The target was multifunctional methyltransferase subunit TRM112-like protein.

Target sequence: MKLLTHNMLTSKCMKGVTVGYPLKINAFDVKVSEVDFNPEFVSRIIPKLDWNVLYNAAESIGQVEDMPKSIVDDYENNTDFLKKVHRVLLEVEVINGELVCPETGRKFPISNGIPNMLLNEDEV

Starting antibody Fv, numbered sequentially along each chain: VH: QVELVQSGAEVKKPGESLKISCKGSGYSFGYYFLGWVRQAPGKGLEWMGEILAQDGLIEYSPSFQGQVTISADKSISTAYLQWSSLKASDTAMYYCAREGDPSTAFAYWGQGTLVTVSS VL: DIALTQPASVSGSPGQSITISCTGTSSDVLKYEPVSWYQQHPGKAPKLMIYEDSKRASGVSNRFSGSKSGNTASLTISGLQAEDEADYYCSSVIKSILVRVFGGGTKLTVL

In silico complex, binder last:
């Protein structure tokens, strides 16, 4: 699971869940792999992120490194910042672990980098 | 010039499967959210979900999760909306739409695919 | 459920100004989330008119303006013309639950 995916996932479809965001990460296995850098994409996606959620997720799995706590001004022209975001957002991957609903404690397994967000019929 | 071209109209019976398509051109296909919007006859617009094909990220509306499958094939710049078992209530116009830049609003729309499900 | 409430219909005469409202049904969700507006003529795909509360999409007449106050967004059409007769939808993305919503739509009639 990439942290871009984590930033966009909720348990809001669960019965009795109002927000279900952010999901807590219990990472068992984390891998960092090279992904081709696309600065135009990174620049466009930054406004769509909850930055605090991204930062806290990266910190919770030991991958925050030197990423700023806030989005820097004029980031579209700041290649060093865009590369830091690119690494955390797309190159860091939780291979095995679980996502936990903040309201119910329901656990969703992550296996081979893929979170299983499927719900049983009695959970919707 | 961004263009979204959808597959042709469909006439189906309840219980049949269906896969409709939306082919994007004039932009980097996998790097923009592309959504599906339903409009039942005489009714309003309903967001069904959206896909960011580069990362395989799919968001579903709570109302449609488990009812349809959204997918894409980046190699042919095509997104899909799929039903395993159609119902008469699935009769609607289905639009694909792409987000703007930098806006989250749907700036580009396909021509629509009319799906008619009748016994 | 979070929904956007619009009046079912509005009407005006050519040359008049009209306003279509869009209000969130729960919390102050529209207060913090960008609102967009779409025009749809019969048998046509929707067309983006306004995004980020008040910005006009490319090629949209300055007769169309958007505003937002608290949990209510407004689309104002000045100098009404017969071609403005259409359905109008507001929309927003609710980041706290990652859902895109459309209002129920408003039919504008030009009398």
């Amino acid at each position: 699971m990439k942290l871009l995916t984590h930033n966009m996932l909720t348990s809001k479809c669960m019965k009795g869940v109002t927000v279900g965001y952010p999901l807590k990460i219990n990472a068992f296995d984390v891998k960092v792999s090279e992904v081709d850098f696309n600065p135009e994409f990174v620049s466009r996606i930054i406004p769509k992120l909850d930055w605090n959620v991204l930062y806290n997720a990266a910190e919770s799995i030991g991958q925050v490194e030197d990423m700023p706590k806030s989005i820097v001004d004029d980031y579209e022209n700041n290649t060093d910042f865009l590369k830091k975001v690119h690494r955390v957002l797309l190159e860091v991957e939780v291979i095995n672990g679980e996502l936990v609903c903040p309201e119910t404690g329901r656990k969703f397994p992550i296996s081979n980098g893929i979170p299983n967000m499927l719900l049983n019929e009695d959970e919707v | 010039q961004v263009e979204l071209v959808q597959s042709g109209a469909e006439v189906k019976k309840p219980g049949e499967s269906l896969k409709i398509s939306c082919k994007g051109s004039g932009y980097s296909f996998g790097y923009y959210f592309l959504g599906w919007v339903r409009q039942a006859p005489g009714k309003g617009l309903e967001w069904m979900g959206e896909i960011l094909a580069q990362d395989g990220l799919i968001e579903y509306s709570p109302s449609f999760q488990g009812q349809v499958t959204i997918s894409a094939d980046k190699s042919i710049s095509t997104a899909y909306l799929q039903w395993s078992s159609l119902k008469a209530s699935d009769t609607a116009m289905y639009y694909c739409a792409r987000e703007g830049d930098p806006s989250t609003a749907f700036a580009y729309w396909g021509q629509g695919t009319l799906v008619t499900v009748s016994s | 459920d979070i929904a956007l409430t619009q009046p079912a219909s509005v009407s005006g005469s050519p040359g008049q100004s009209i306003t279509i409202s869009c209000t969130g049904t729960s919390s102050d969700v529209l207060k913090y989330e960008p609102v967009s507006w779409y025009q749809q003529h019969p048998g046509k795909a929707p067309k983006l008119m306004i995004y980020e509360d008040s910005k006009r999409a490319s090629g949209v007449s300055n007769r169309f303006s958007g505003s937002k106050s608290g949990n209510t967004a407004s689309l104002t059409i000045s100098g009404l013309q017969a071609e403005d007769e259409a359905d109008y939808y507001c929309s927003s993305v609710i980041k706290s639950i990652l859902v895109r919503v459309f209002g129920g739509g408003t039919k504008l009639t030009v009398l």

All structures and binding outcomes below were computational predictions, not measurements.

## Round 1: VH 32 and VL 98

With VH Tyr32→Val and VL Leu98→Phe, binding was predicted to be poorer than in the starting design. The tyrosine had rested against target Arg44, and the leucine against target Met8 and Tyr21. The variant could not be placed reliably on the target, and neither change could be blamed alone.

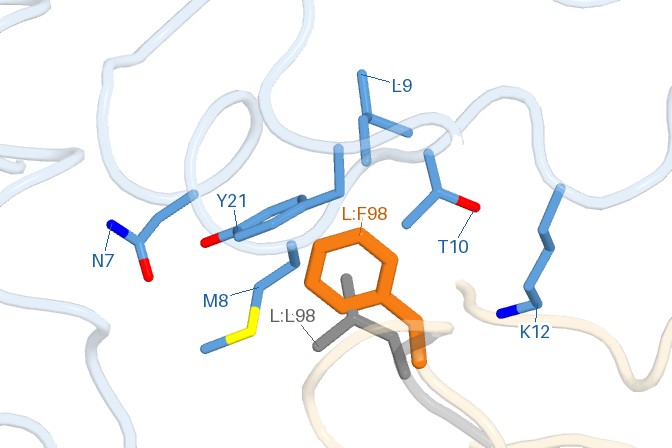
VL Leu98→Phe overlaid on the earlier pose near target Met8, Lys12 and Tyr21, with the old side chain gray, the new one orange and target residues blue. Only one of the repeated predictions is pictured each time, with dashes for its possible hydrogen bonds; the description keeps to bonds found in a majority of the models.

## Round 2: VH 99

Introducing VH Glu99→Gln lowered predicted binding. This CDR-H3 glutamate had formed a salt bridge with target Lys48. Glutamine may have given up the charge without offering anything in return, although no dependable pose was available to confirm this.

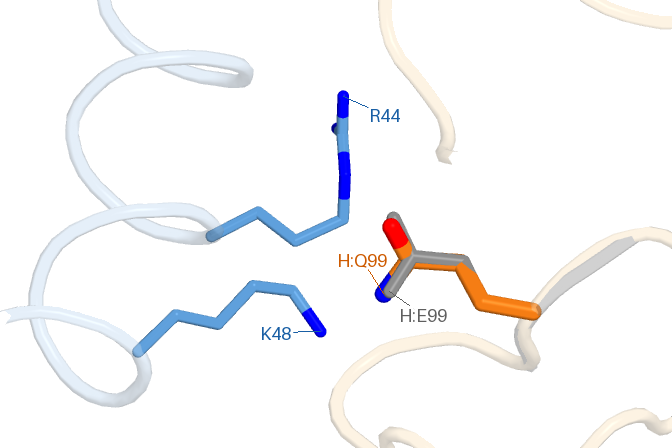
VH Glu99→Gln overlaid on the earlier pose, beside target Arg44 and Lys48.

## Round 3: VH 55 and VL 95

VH Asp55→Glu with VL Lys95→Glu gave a binder expected to be far tighter. In CDR-H2, the longer acid kept the salt bridge to target Lys2 and lay against target Leu90 instead of Leu4. VL Lys95 had only grazed target Pro47, and its replacement found no consistent partner. Elsewhere, VH Thr104 met target Lys48. The credit could not be divided, and both changes were carried forward.

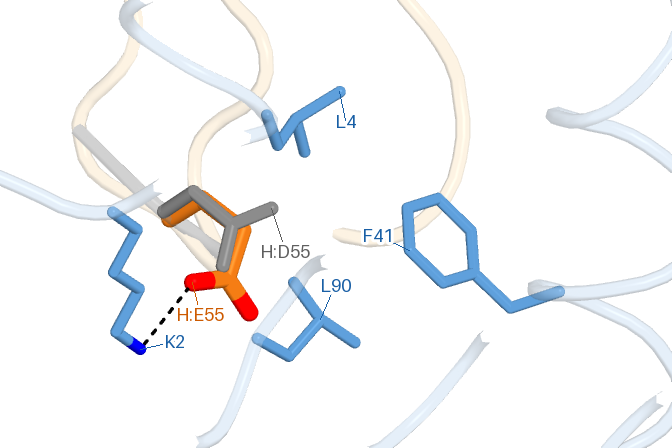
VH Asp55→Glu with target Lys2, Leu4, Phe41 and Leu90.

## Round 4: VH 52

Engineered into the best design so far, VH Leu52→Trp greatly loosened modelled binding. The CDR-H2 leucine had packed against Phe41 on a target helix, whereas the variant had no reliable pose. The bulky indole probably fitted this site poorly, and leucine stayed.

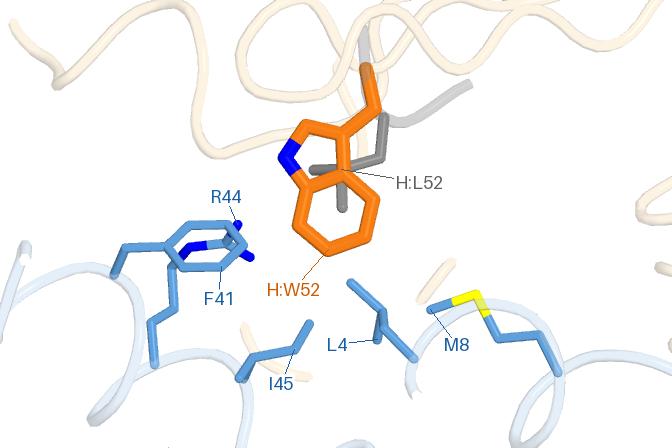
VH Leu52→Trp near target Phe41, Arg44 and Ile45.

## Round 5: VH 31

Against the best design so far, the VH Tyr31→Leu variant lost on predicted affinity. Leucine preserved this CDR-H1 position's contact with target Phe41 and its backbone hydrogen bond to target Arg44, but did not reach target Asn38. The broader aromatic ring, which was retained, seemed to cover this surface better.

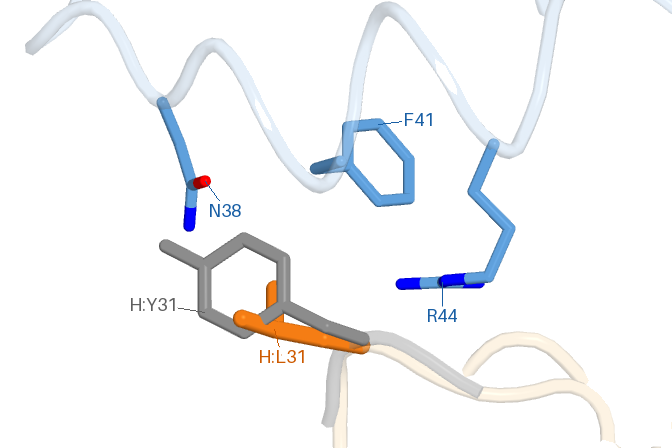
VH Tyr31→Leu with target Asn38, Phe41 and Arg44.

## Round 6: VL 95 and VL 98

When VL Glu95→Lys and VL Leu98→Arg were made in CDR-L3, binding was predicted to be better. The restored lysine brushed target Tyr21 and the stretch from Pro47 to Asp50, where glutamate had made no lasting contact. Arginine kept leucine's packing against target Met8 and Tyr21 and added Thr10. It also made a backbone hydrogen bond to target Lys12 and bonded to the backbone of target Lys48.

VH Phe33 and VH Glu99 gained packing, while VH Tyr31 left target Asn38. Arginine's long aliphatic stem and polar tip plausibly suited this mixed surface, though its effect was not isolated. Both changes were kept.

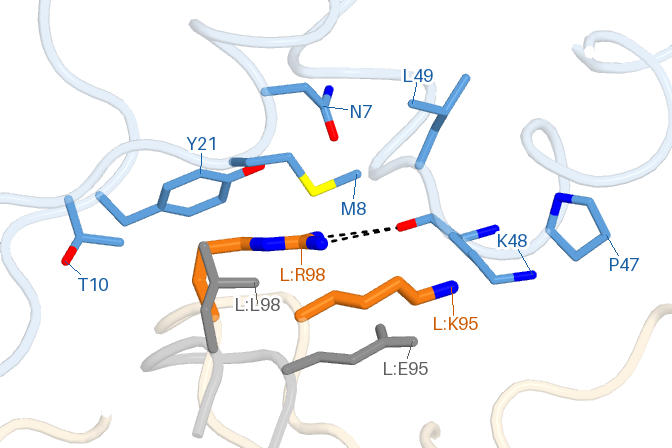
VL Leu98→Arg and VL Glu95→Lys near target Met8, Thr10, Tyr21, Pro47 and Lys48.

## Round 7: VH 32 and VH 59

Introducing VH Tyr32→Arg and VH Glu59→Leu left predicted binding about the same. The tyrosine had by now been hydrogen bonding to target Arg44. Arginine still packed there, but replaced that bond with a close approach of like charges. At VH 59, leucine touched target Met8 as glutamate had. New CDR-L3 contacts, including hydrogen bonds from VL Arg98 to target Asn7 and Tyr21, may have offset the losses. Neither change was adopted.

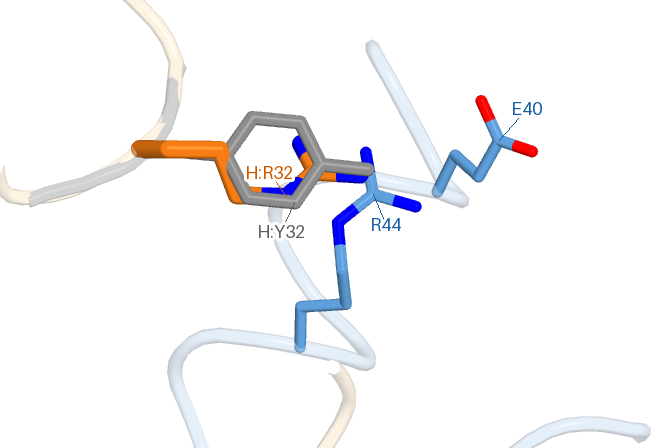
VH Tyr32→Arg with target Glu40 and Arg44.

## Round 8: VH 57 and VL 98

VH Leu57→Tyr with VL Arg98→Asn produced a binder expected to be looser than the best design so far. Tyrosine kept the contacts with target Thr5 and Met8 and added Leu9. The short asparagine, however, traded arginine's whole network for a hydrogen bond to the backbone of target Met8. That loss was a plausible but unproven cause, and the pair was dropped.

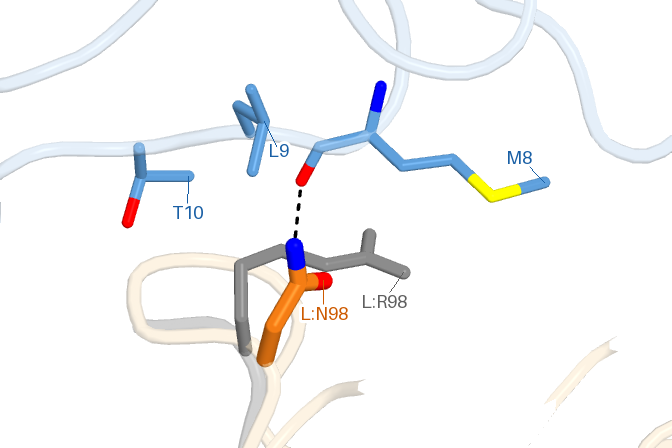
VL Arg98→Asn near target Met8, Leu9 and Thr10, with the old binder overlaid on the new pose.

## Round 9: VH 104

Built into the best design so far, VH Thr104→Lys weakened computed binding. Both side chains lay against target Lys48, but in the variant VH Glu99 lost its packing there. A positive charge beside the target's lysine was probably unfavorable, and threonine remained.

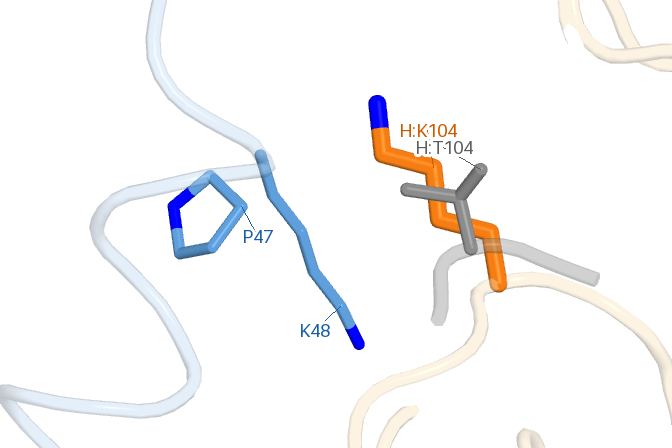
VH Thr104→Lys with target Pro47 and Lys48.

## Round 10: VH 32

The VH Tyr32→His variant roughly tied with the best design so far on predicted affinity. Like tyrosine, histidine packed against target Arg44 and hydrogen bonded to it, suggesting that either polar ring could serve. The change was not kept.

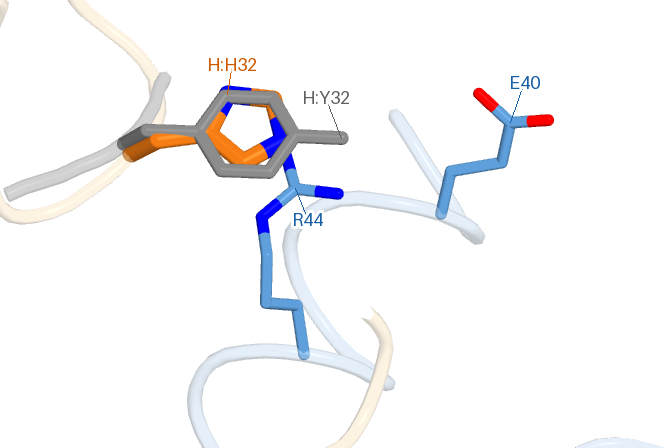
VH Tyr32→His with target Glu40 and Arg44.

## Round 11: VH 52 and VL 97

With VH Leu52→Phe and VL Ile97→Trp, binding was predicted to be far poorer. Phenylalanine still met target Phe41, and tryptophan added target Thr18 to isoleucine's contacts with Lys12 and Val19. However, VH Phe33 shifted from target Ile45 and Lys48 to Met8, and VL Arg98 lost its bond to the target's Lys48 backbone. Either larger ring may have disturbed the surrounding fit, and both were discarded.

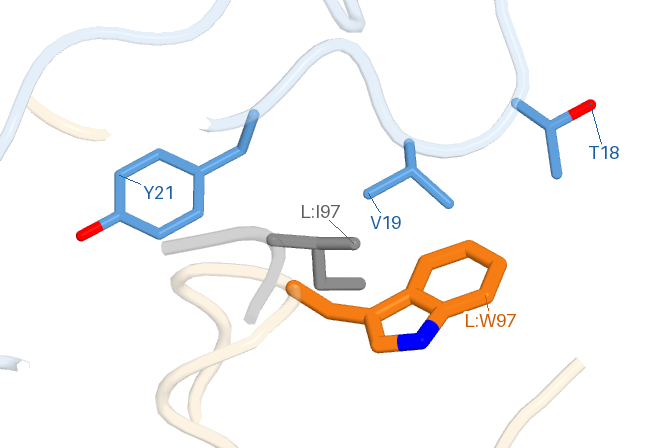
VL Ile97→Trp with target Thr18, Val19 and Tyr21.

## Round 12: VH 57

Introducing VH Leu57→Ile raised predicted binding. Isoleucine held the contacts with target Thr5 and Met8 and also reached Leu4, while VH Phe33 gained contact with target Met8. Branching nearer the backbone apparently matched this helical surface better without adding volume. The change was carried forward.

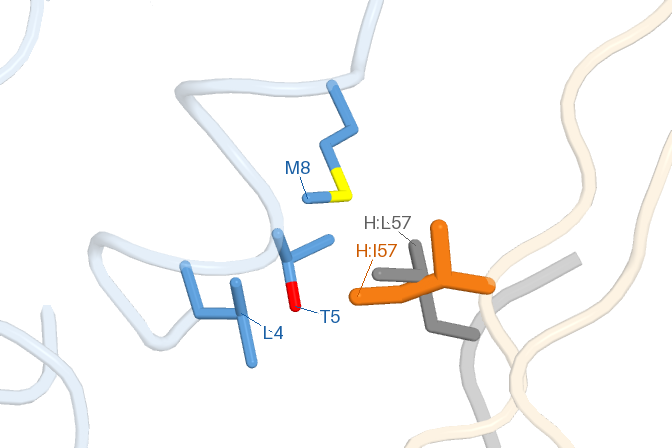
VH Leu57→Ile with target Leu4, Thr5 and Met8.

## Round 13: VH 99

VH Glu99→Leu yielded a binder expected to be tighter than the best design so far. Leucine gave up the salt bridge to target Lys48 but still packed against that residue. Further along CDR-H3, VH Pro102 met target Pro47 and VH Ser103 hydrogen bonded to the backbone of target Arg44, although VH Thr104 left target Lys48.

Nonpolar packing and a better seated loop may have repaid the lost charge, as glutamine had not in the earlier background. Leucine was kept.

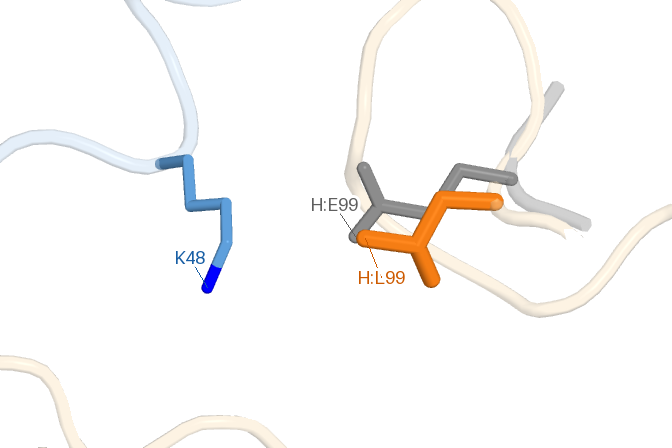
VH Glu99→Leu beside target Lys48.

## Round 14: VH 32 and VH 52

Engineered into the best design so far, VH Tyr32→Gln and VH Leu52→Trp sharply loosened modelled binding. Glutamine lost tyrosine's hydrogen bond and scarcely reached target Arg44. Tryptophan touched target Ile45 as well as Phe41, but VH Ile57 lost target Thr5 and VH Glu59 lost target Met8. As in round 4, excess bulk at VH 52 was a reasonable suspect, though glutamine may also have contributed. Neither was retained.

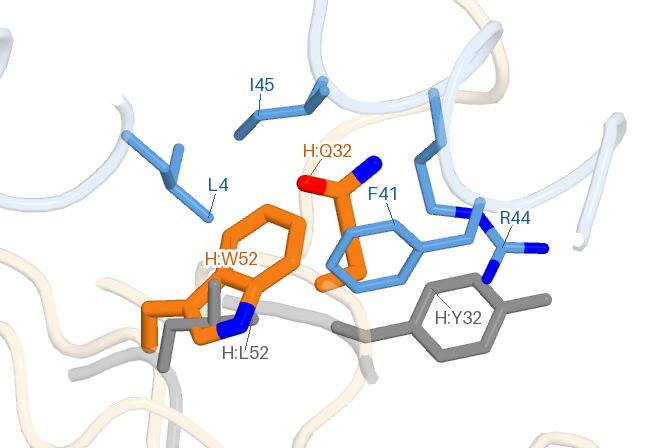
VH Leu52→Trp and VH Tyr32→Gln with target Leu4, Phe41, Arg44 and Ile45.

## What the predictions favored

The best design overall came from round 13. It carried VH Asp55→Glu, VH Leu57→Ile, VH Glu99→Leu and VL Leu98→Arg, and was predicted to bind far better than the start, with a confidently modelled interface.

Final sequence: VH: QVELVQSGAEVKKPGESLKISCKGSGYSFGYYFLGWVRQAPGKGLEWMGEILAQEGIIEYSPSFQGQVTISADKSISTAYLQWSSLKASDTAMYYCARLGDPSTAFAYWGQGTLVTVSS VL: DIALTQPASVSGSPGQSITISCTGTSSDVLKYEPVSWYQQHPGKAPKLMIYEDSKRASGVSNRFSGSKSGNTASLTISGLQAEDEADYYCSSVIKSIRVRVFGGGTKLTVL

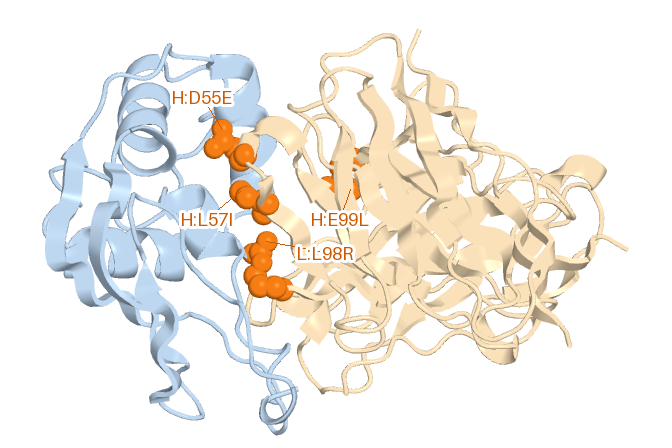
The final complex, with the target pale blue, the binder pale orange and side chains that differ from the start as orange spheres.

Against the target's helices, the predictions favored medium-sized aliphatic side chains: VH Leu52 on Phe41, VH Ile57 on Leu4, Thr5 and Met8, and VH Leu99 on Lys48. In the final model, VH Glu50 and VH Glu59 supplied salt bridges to that lysine. Rings suited CDR-H1, with tyrosine at VH 31 over target Phe41 and tyrosine or histidine at VH 32 beside target Arg44, where arginine was also tolerated in combination.

Long charged side chains were favored at VH 55, with glutamate facing target Lys2, and at VL 98, with arginine spanning target Met8, Tyr21 and the Lys48 backbone. Both inferences rested on paired changes.

The predictions argued most strongly against aromatic bulk at VH 52. They also disfavored lysine at VH 104, glutamine at VH 99 and leucine at VH 31. Variants with larger side chains often fared worse despite added contacts, so the fit of neighboring residues appeared to matter as much as that of the changed one.